Target, a LIM zinc-binding domain-containing protein from Tylenchina (possibly a single domain of it): MHIPGNNPPLCDICSEPVDFTEPKVKIQKQIIHKECFKCIICDEQLEIGCCAMDHGLCRYFGPMWFCQVHMGLGSGEKYALMKQRMQEMRQK

Starting nanobody: QVQLQESGGGLVQAGGSLRLSCAASGYTLSRAATGWYRQAPGKEREFVAAIYRGGGTEYADSVKGRFTISRDNAKNTVYLQMNSLKPEDTAVYYCAAGSWRGFLPEYWGQGTQVTVSS

Co-folded model of the target and the binder:
Amino acid sequence: MHIPGNNPPLCDICSEPVDFTEPKVKIQKQIIHKECFKCIICDEQLEIGCCAMDHGLCRYFGPMWFCQVHMGLGSGEKYALMKQRMQEMRQK
Amino acid sequence: QVQLQESGGGLVQAGGSLRLSCAASGYTLSRAATGWYRQAPGKEREFVAAIYRGGGTEYADSVKGRFTISRDNAKNTVYLQMNSLKPEDTAVYYCAAGSWRGFLPEYWGQGTQVTVSS
Repeated sequence: MHIPGNNPPLCDICSEPVDFTEPKVKIQKQIIHKECFKCIICDEQLEIGCCAMDHGLCRYFGPMWFCQVHMGLGSGEKYALMKQRMQEMRQK
Repeated sequence: QVQLQESGGGLVQAGGSLRLSCAASGYTLSRAATGWYRQAPGKEREFVAAIYRGGGTEYADSVKGRFTISRDNAKNTVYLQMNSLKPEDTAVYYCAAGSWRGFLPEYWGQGTQVTVSS
């Protein structure tokens, strides 16, 4: 039994608790489930050192990460690809 | 246990206004995207509006300029102000929250009926 203060950290991507036994990534003051640490555009599993956030998009949407391929795009193109994916997901 | 509870629905005449509320427990809305969806009888559920963790908002074209989404972090509540209502806005309105990565819903409320009479 382990009860360290009753407040497990929350994943900065999905806002669900990150149990201390779960795989996680700690990066730039974020705590993220390993399963959530994926490119917002293509779902590629991310690794530290091969990904980046976009400052402007993060200020608008909140934390999000791009893979090595997509991190090099301009912010407008990233946004367009994100919107396309959001529209697809919203249609189920 | 996450619960989303919608309120504020009802019957209103065309041109009228309603304000929907979505209160959350077991989930902090300010850390995620929260949105409103609606479903009319015999139609597929459709996106209405979203407010993102960073405060950005998005609206379906059909409601843009008439509806406003907002969030009160202290009350852990999201609102949908609906103005200039039309009969085609008649639907069950659902609050939804969570992420696929902060802006796709994983949790849904039970819905609140909005009926706009001509």

The site spans target loops around L10–E16 and K38–D43, the stretch from Y60 to P63, and a helix bearing R85, M86, M89 and R90. The nanobody's CDR1 meets the first loop, CDR2 runs along target Y60 and F61, and CDR3 reaches across both loops to the helix. Numbering is sequential along each chain and follows no antibody scheme.

All structures and binding effects described here are computed rather than measured. Each mutant is compared with the template, the best design up to that point.

## Mutant 1: position 31

Substituting R to H at position 31 of CDR1 leaves predicted binding unchanged. Histidine still packs against target L10 and keeps the backbone hydrogen bond to S15, but loses arginine's salt bridge with D12. That charge pair appears dispensable, perhaps because binder R53 also pairs with D12. The template keeps R31.

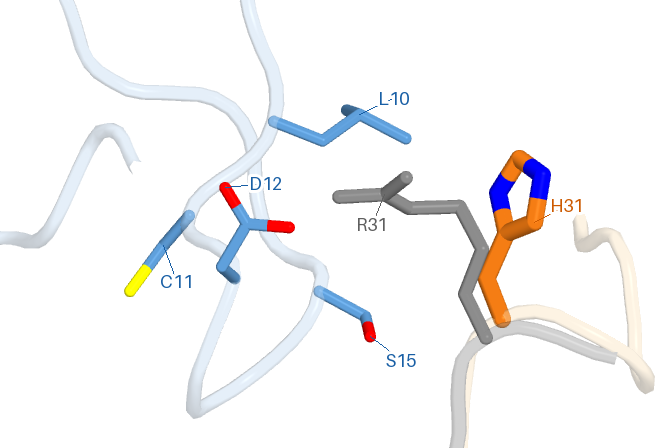
R to H at position 31 beside target L10, C11, D12 and S15, with the old side chain gray, the new one orange and target residues blue. Dashes in these pictures mark polar contacts in a single prediction; some don't hold up in repeat predictions, and the text doesn't count them.

## Mutant 2: position 55

With G to V at position 55 of CDR2, the mutant outperforms the template in silico. Glycine only grazes target Y60, whereas valine packs against R59 and Y60 and forms backbone-to-backbone hydrogen bonds with both. Binder R31 also gains a hydrogen bond to the target's L10 backbone. A β-branched residue favors an extended main chain, which may suit this pairing. V55 enters the template.

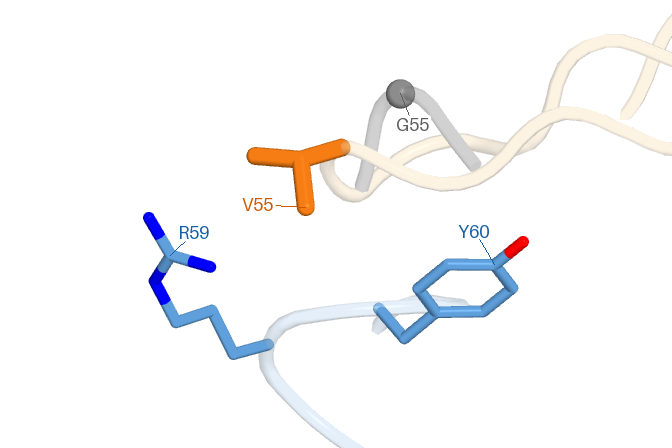
G to V at position 55, with target R59 and Y60.

## Mutant 3: position 52

Predicted binding is sharply reduced by Y to H at position 52 of CDR2. Tyrosine packs against target F61 and M86 and hydrogen-bonds to R90; histidine retains only the F61 contact. The smaller ring probably cannot span the distance from F61 to the helix. Y52 stays.

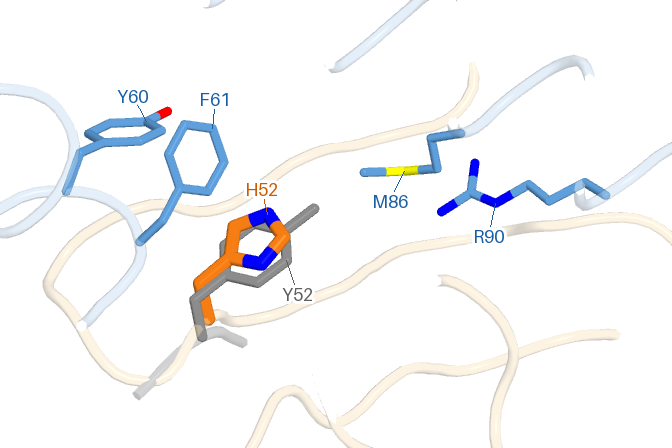
Y to H at position 52, with target Y60, F61, M86 and R90.

## Mutant 4: position 52

The substitution Y to K at position 52 is predicted to be very harmful. The mutant cannot be placed on the target with confidence, so its contacts are unknown. Lysine lacks the ring that rests against target F61 and M86 and could bring a positive charge near R90, either of which might contribute. The template is unaltered.

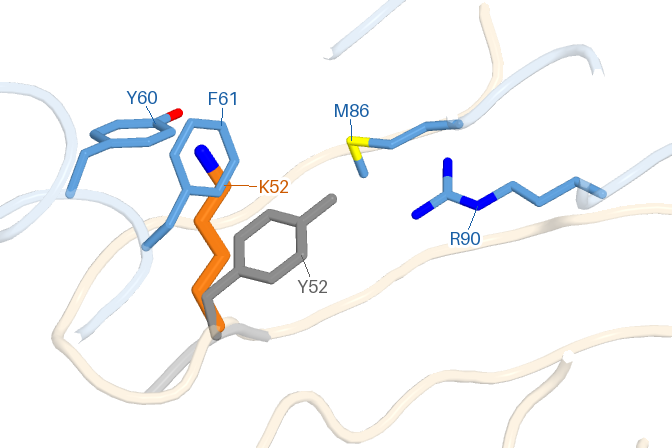
Y to K at position 52, overlaid on the template's pose, with target Y60, F61, M86 and R90.

## Mutant 5: position 103

Changing F to Y at position 103 of CDR3 leaves predicted binding about the same. Phenylalanine packs against target M86 and M89. Tyrosine keeps these contacts, extends to I40 and R85, and hydrogen-bonds to the I40 backbone. Why the additions bring no benefit is not evident from the contacts. The substitution is not adopted.

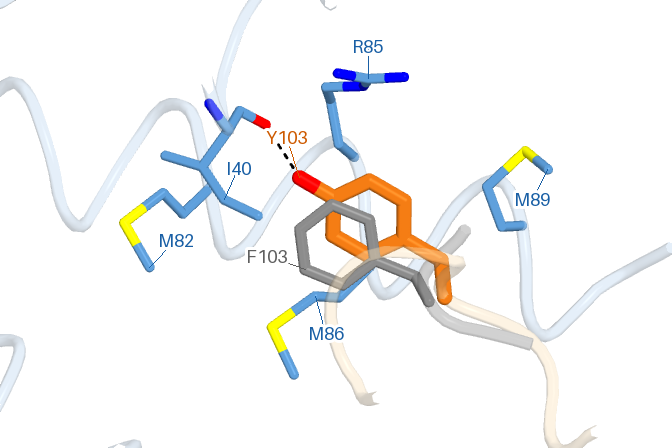
F to Y at position 103, with target I40, M82, R85, M86 and M89.

## Mutant 6: position 57

In CDR2, T to V at position 57 is predicted to be harmless. Both residues hydrogen-bond to target Y60 through their backbone, so trading a hydroxyl for a methyl on a similarly shaped side chain seems to matter little. The template retains T57.

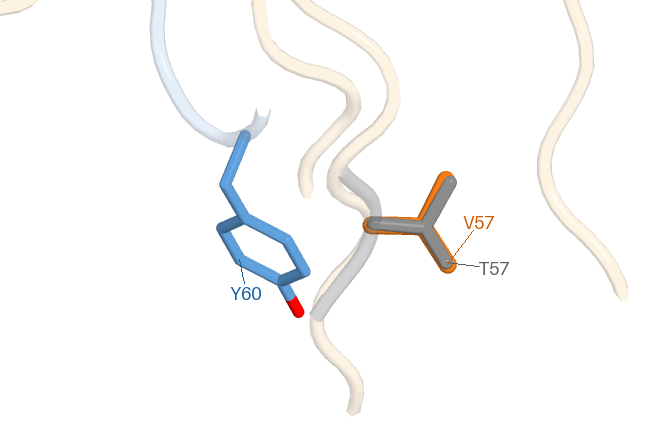
T to V at position 57, with target Y60.

## Mutant 7: position 100

The mutant carrying W to I at position 100 of CDR3 is predicted to bind better. Tryptophan lies against target I40 and M86. Isoleucine keeps M86 but trades I40 for F61 and M64, suggesting that a compact, branched side chain fits this hydrophobic patch better than a broad indole. I100 joins V55 in the template.

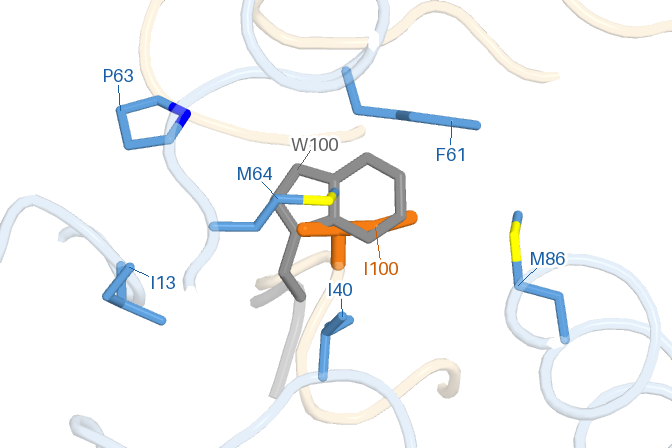
W to I at position 100, with target I13, I40, F61, P63, M64 and M86.

## Mutant 8: position 50

Predicted binding is unchanged by A to S at position 50 of CDR2. Alanine and serine both make only marginal contact with target R90, and the added hydroxyl finds no partner on the target. A50 is kept.

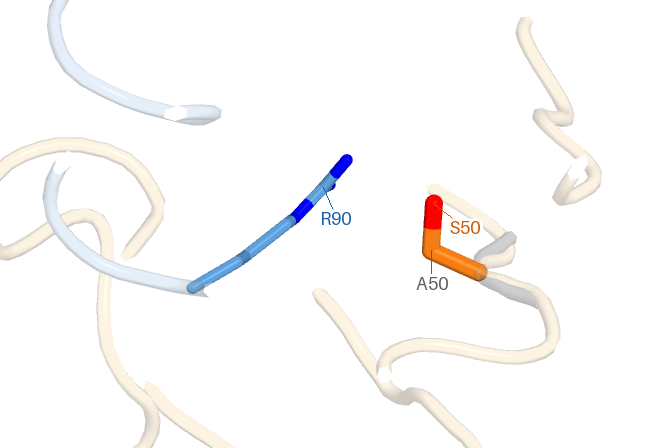
A to S at position 50, with target R90.

## Mutant 9: position 103

With F to P at position 103, the mutant matches the template in silico. Phenylalanine in this template packs against target I40, R85, M86 and M89, while proline touches only M89. Binder I100 also loses target M64, and binder L104 loses M89. Binder R101 is no longer near the like charge of target K38, which may compensate, but the contacts do not fully explain the tolerance. Proline is not carried forward.

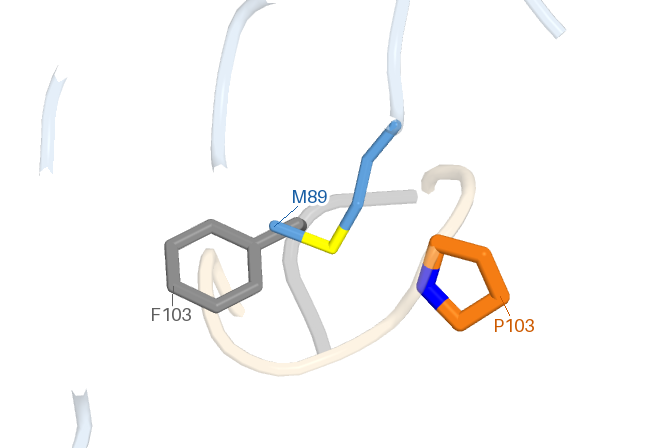
F to P at position 103 beside target M89, with the template overlaid on the mutant's pose.

## Mutant 10: position 55

The reversion V to G at position 55 is predicted to bind far worse. The backbone hydrogen bonds and packing with target R59 and Y60 give way to a glancing touch on Y60, and binder Y52 loses its Y60 contact too. Together with mutant 2, this suggests that valine steadies CDR2 against the target. V55 remains.

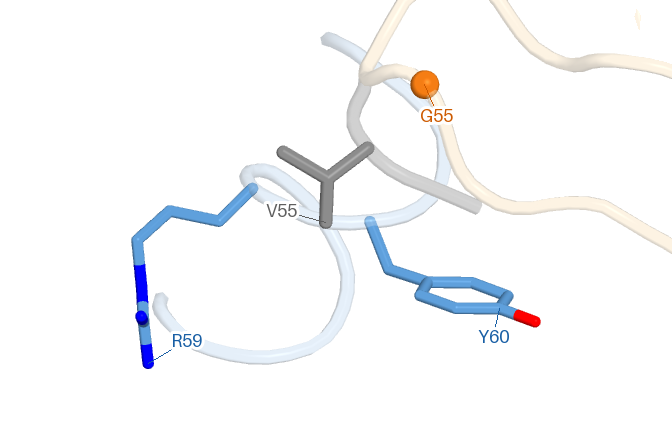
V to G at position 55, with target R59 and Y60.

## Mutant 11: position 52

Substituting Y to L at position 52 greatly reduces predicted binding. Leucine preserves packing against target Y60 and F61, but not the M86 contact or the hydrogen bond to R90. Binder R53 and G54 lose their backbone bonds to target F61, and binder Y27 its bond to C14, although binder R101 gains one to the K38 backbone. Taken with histidine and lysine, leucine suggests that this position needs tyrosine's combination of a large ring and a far-reaching hydroxyl. The template keeps Y52.

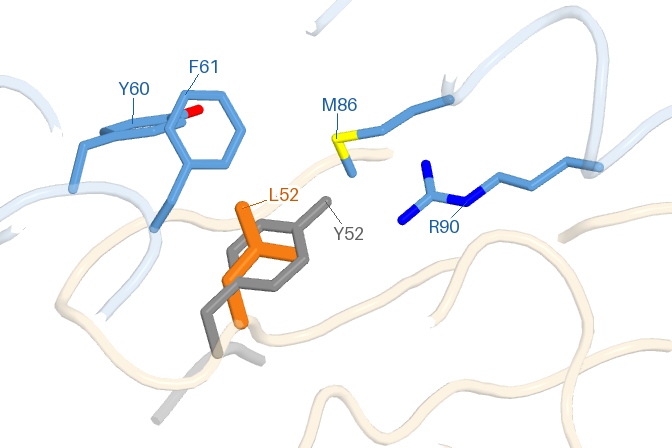
Y to L at position 52, with target Y60, F61, M86 and R90.

## Mutant 12: position 103

On the template that now carries I100, F to Y at position 103 is predicted to be helpful. Tyrosine retains phenylalanine's packing against target I40, R85, M86 and M89, adds M82, and hydrogen-bonds to the I40 backbone. The gain comes despite binder Y52 losing target M86 and binder V55 losing its packing on Y60.

The same substitution is neutral in mutant 5, which differs only in having W100. Since that tryptophan also leans on target I40, the smaller isoleucine may give tyrosine room to settle. Y103 enters the template.

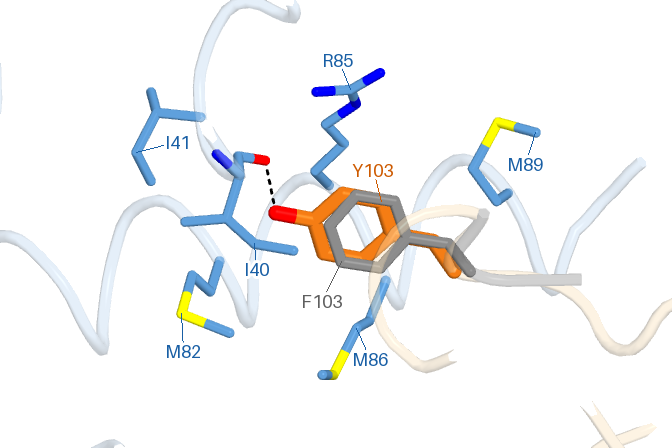
F to Y at position 103, with target I40, I41, M82, R85, M86 and M89.

## Mutant 13: position 104

The mutant with L to W at position 104 of CDR3 underperforms by a wide margin in silico. Leucine only brushes target M89 and R90, whereas tryptophan packs against I40, R85, M86 and M89, the surface already used by binder Y103. Binder Y37 and Y52 gain contacts with the helix, but within CDR3, S99 loses target C14, I100 loses M86 and Y103 loses M89. The bulky ring probably displaces better-placed neighbors. L104 stays.

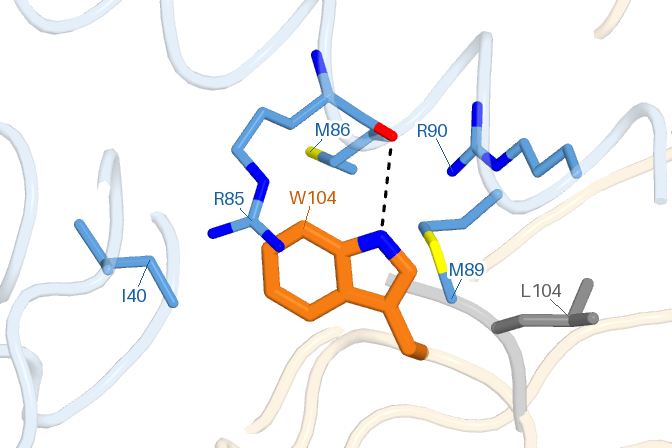
L to W at position 104, with target I40, R85, M86, M89 and R90.

## Mutant 14: position 27

In CDR1, Y to F at position 27 is predicted to be strongly harmful. The ring still packs against target S15, but without the hydroxyl it cannot hydrogen-bond to the C14 backbone. Elsewhere, binder I100 loses target M64, while binder Y52 and V55 regain packing on M86 and Y60, respectively. The hydroxyl may help position CDR1 on the target loop. Y27 is retained.

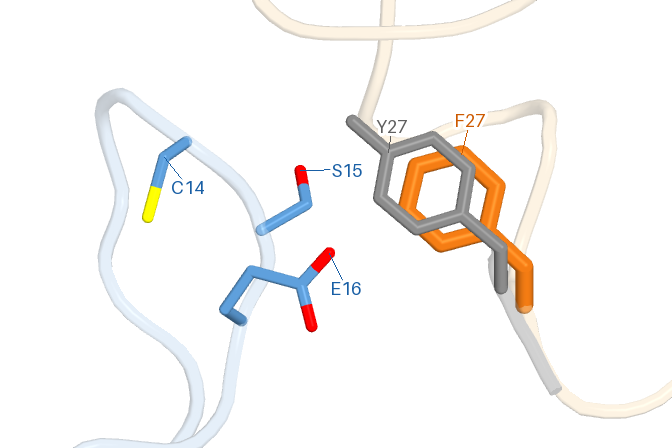
Y to F at position 27, with target C14, S15 and E16.

## Mutant 15: position 102

Changing G to F at position 102 of CDR3 has no appreciable effect on predicted binding. Glycine has no persistent target contact in this template, and phenylalanine adds packing against target C14. Meanwhile, binder Y27 loses its bond to the C14 backbone and binder R101 its packing on K38. Gain and losses may cancel, although the result cautions against attributing mutant 14 to that bond alone. The template keeps G102.

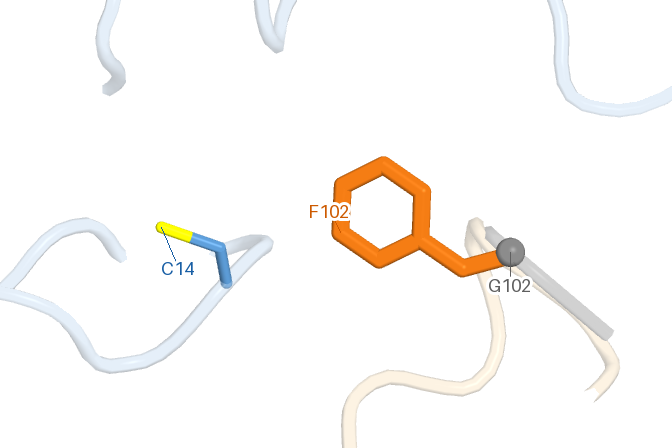
G to F at position 102, with target C14.

## Mutant 16: position 53

Predicted binding falls steeply with R to L at position 53 of CDR2. Arginine forms a salt bridge with target D12, hydrogen-bonds to its backbone, and packs against G62 and P63. Leucine keeps only the main-chain bond to F61, and binder G54 and Y27 lose their bonds to target F61 and C14, respectively. The long, charged side chain appears to tie two parts of the site together, making it harder to spare than binder R31. R53 stays.

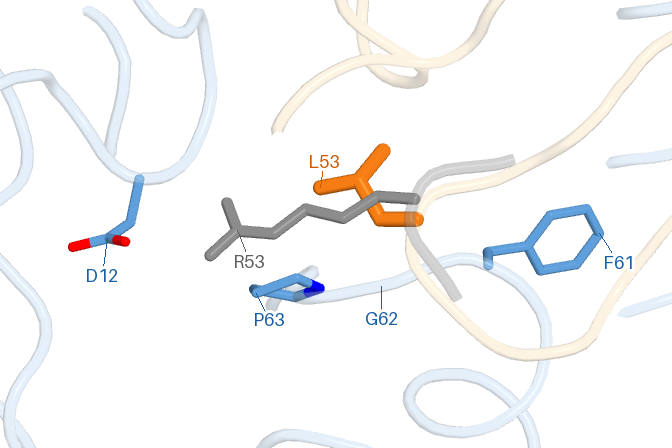
R to L at position 53, with target D12, F61, G62 and P63.

## Mutant 17: position 27

With Y to K at position 27, the mutant is predicted to bind worse. Lysine keeps a hydrogen bond to the target's C14 backbone and adds one to S15 and a salt bridge with E16, but gives up the ring's packing on S15. Binder R31 and S99 lose their bonds to target S15 and I13, respectively, while binder V55 regains packing on Y60. The penalty is smaller than with phenylalanine, consistent with a preference for both a ring and a hydrogen-bond donor. The template keeps Y27.

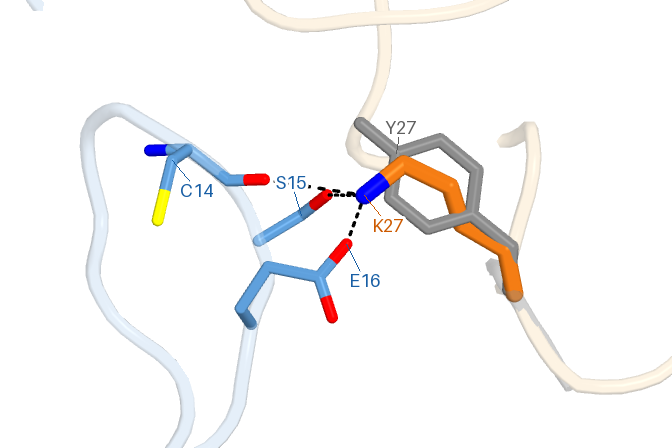
Y to K at position 27, with target C14, S15 and E16.

## Mutant 18: position 54

The substitution G to D at position 54 of CDR2 underperforms markedly in silico. Glycine makes a backbone-to-backbone hydrogen bond with target F61. Aspartate loses it and packs against R59 without forming a salt bridge. Binder V55 also loses its backbone bond to target Y60, and binder Y27 gains packing on E16. The turn probably needs glycine's conformational freedom to align with the target's main chain. G54 is kept.

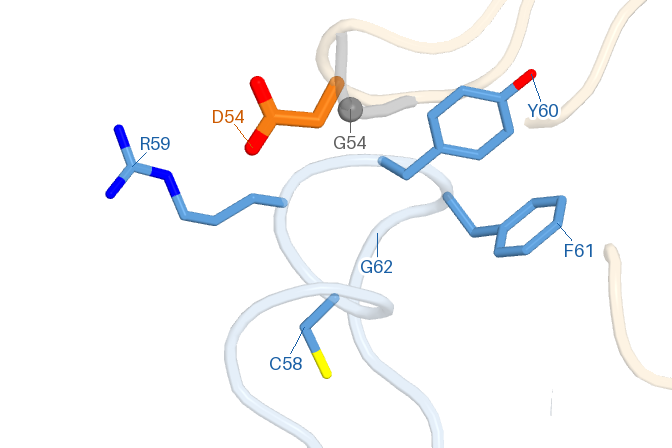
G to D at position 54, with target C58, R59, Y60, F61 and G62.

## Final design and requirements of the site

The best design is mutant 12, which combines G to V at position 55, W to I at position 100 and F to Y at position 103. It is predicted to bind far better than the starting nanobody, and its interface is modelled with confidence.

Final sequence: QVQLQESGGGLVQAGGSLRLSCAASGYTLSRAATGWYRQAPGKEREFVAAIYRGVGTEYADSVKGRFTISRDNAKNTVYLQMNSLKPEDTAVYYCAAGSIRGYLPEYWGQGTQVTVSS

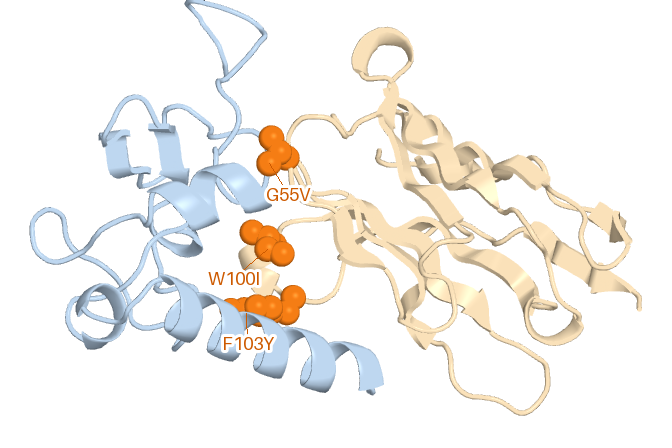
The final complex, with the target pale blue, the binder pale orange and the side chains that differ from the start as orange spheres.

The predictions favor a CDR2 whose backbone pairs with target R59, Y60 and F61, with glycine at binder position 54 and valine at 55. Beside these, they favor tyrosine at 52 to link target F61 with R90, and arginine at 53 to reach D12. In CDR3, they favor a compact hydrophobic residue at 100 against target F61, M64 and M86, combined with tyrosine at 103 to bond with the I40 backbone and pack along the helix. In CDR1, tyrosine is preferred at 27, against target C14 and S15.

Binder positions 31, 50, 57 and 102 tolerate the substitutions tested, without predicted gain. The predictions argue against replacing binder Y27, Y52, R53 or G54, returning position 55 to glycine, or adding bulk at 104. On this target, new contacts appear to help only when they leave the neighboring residues well placed.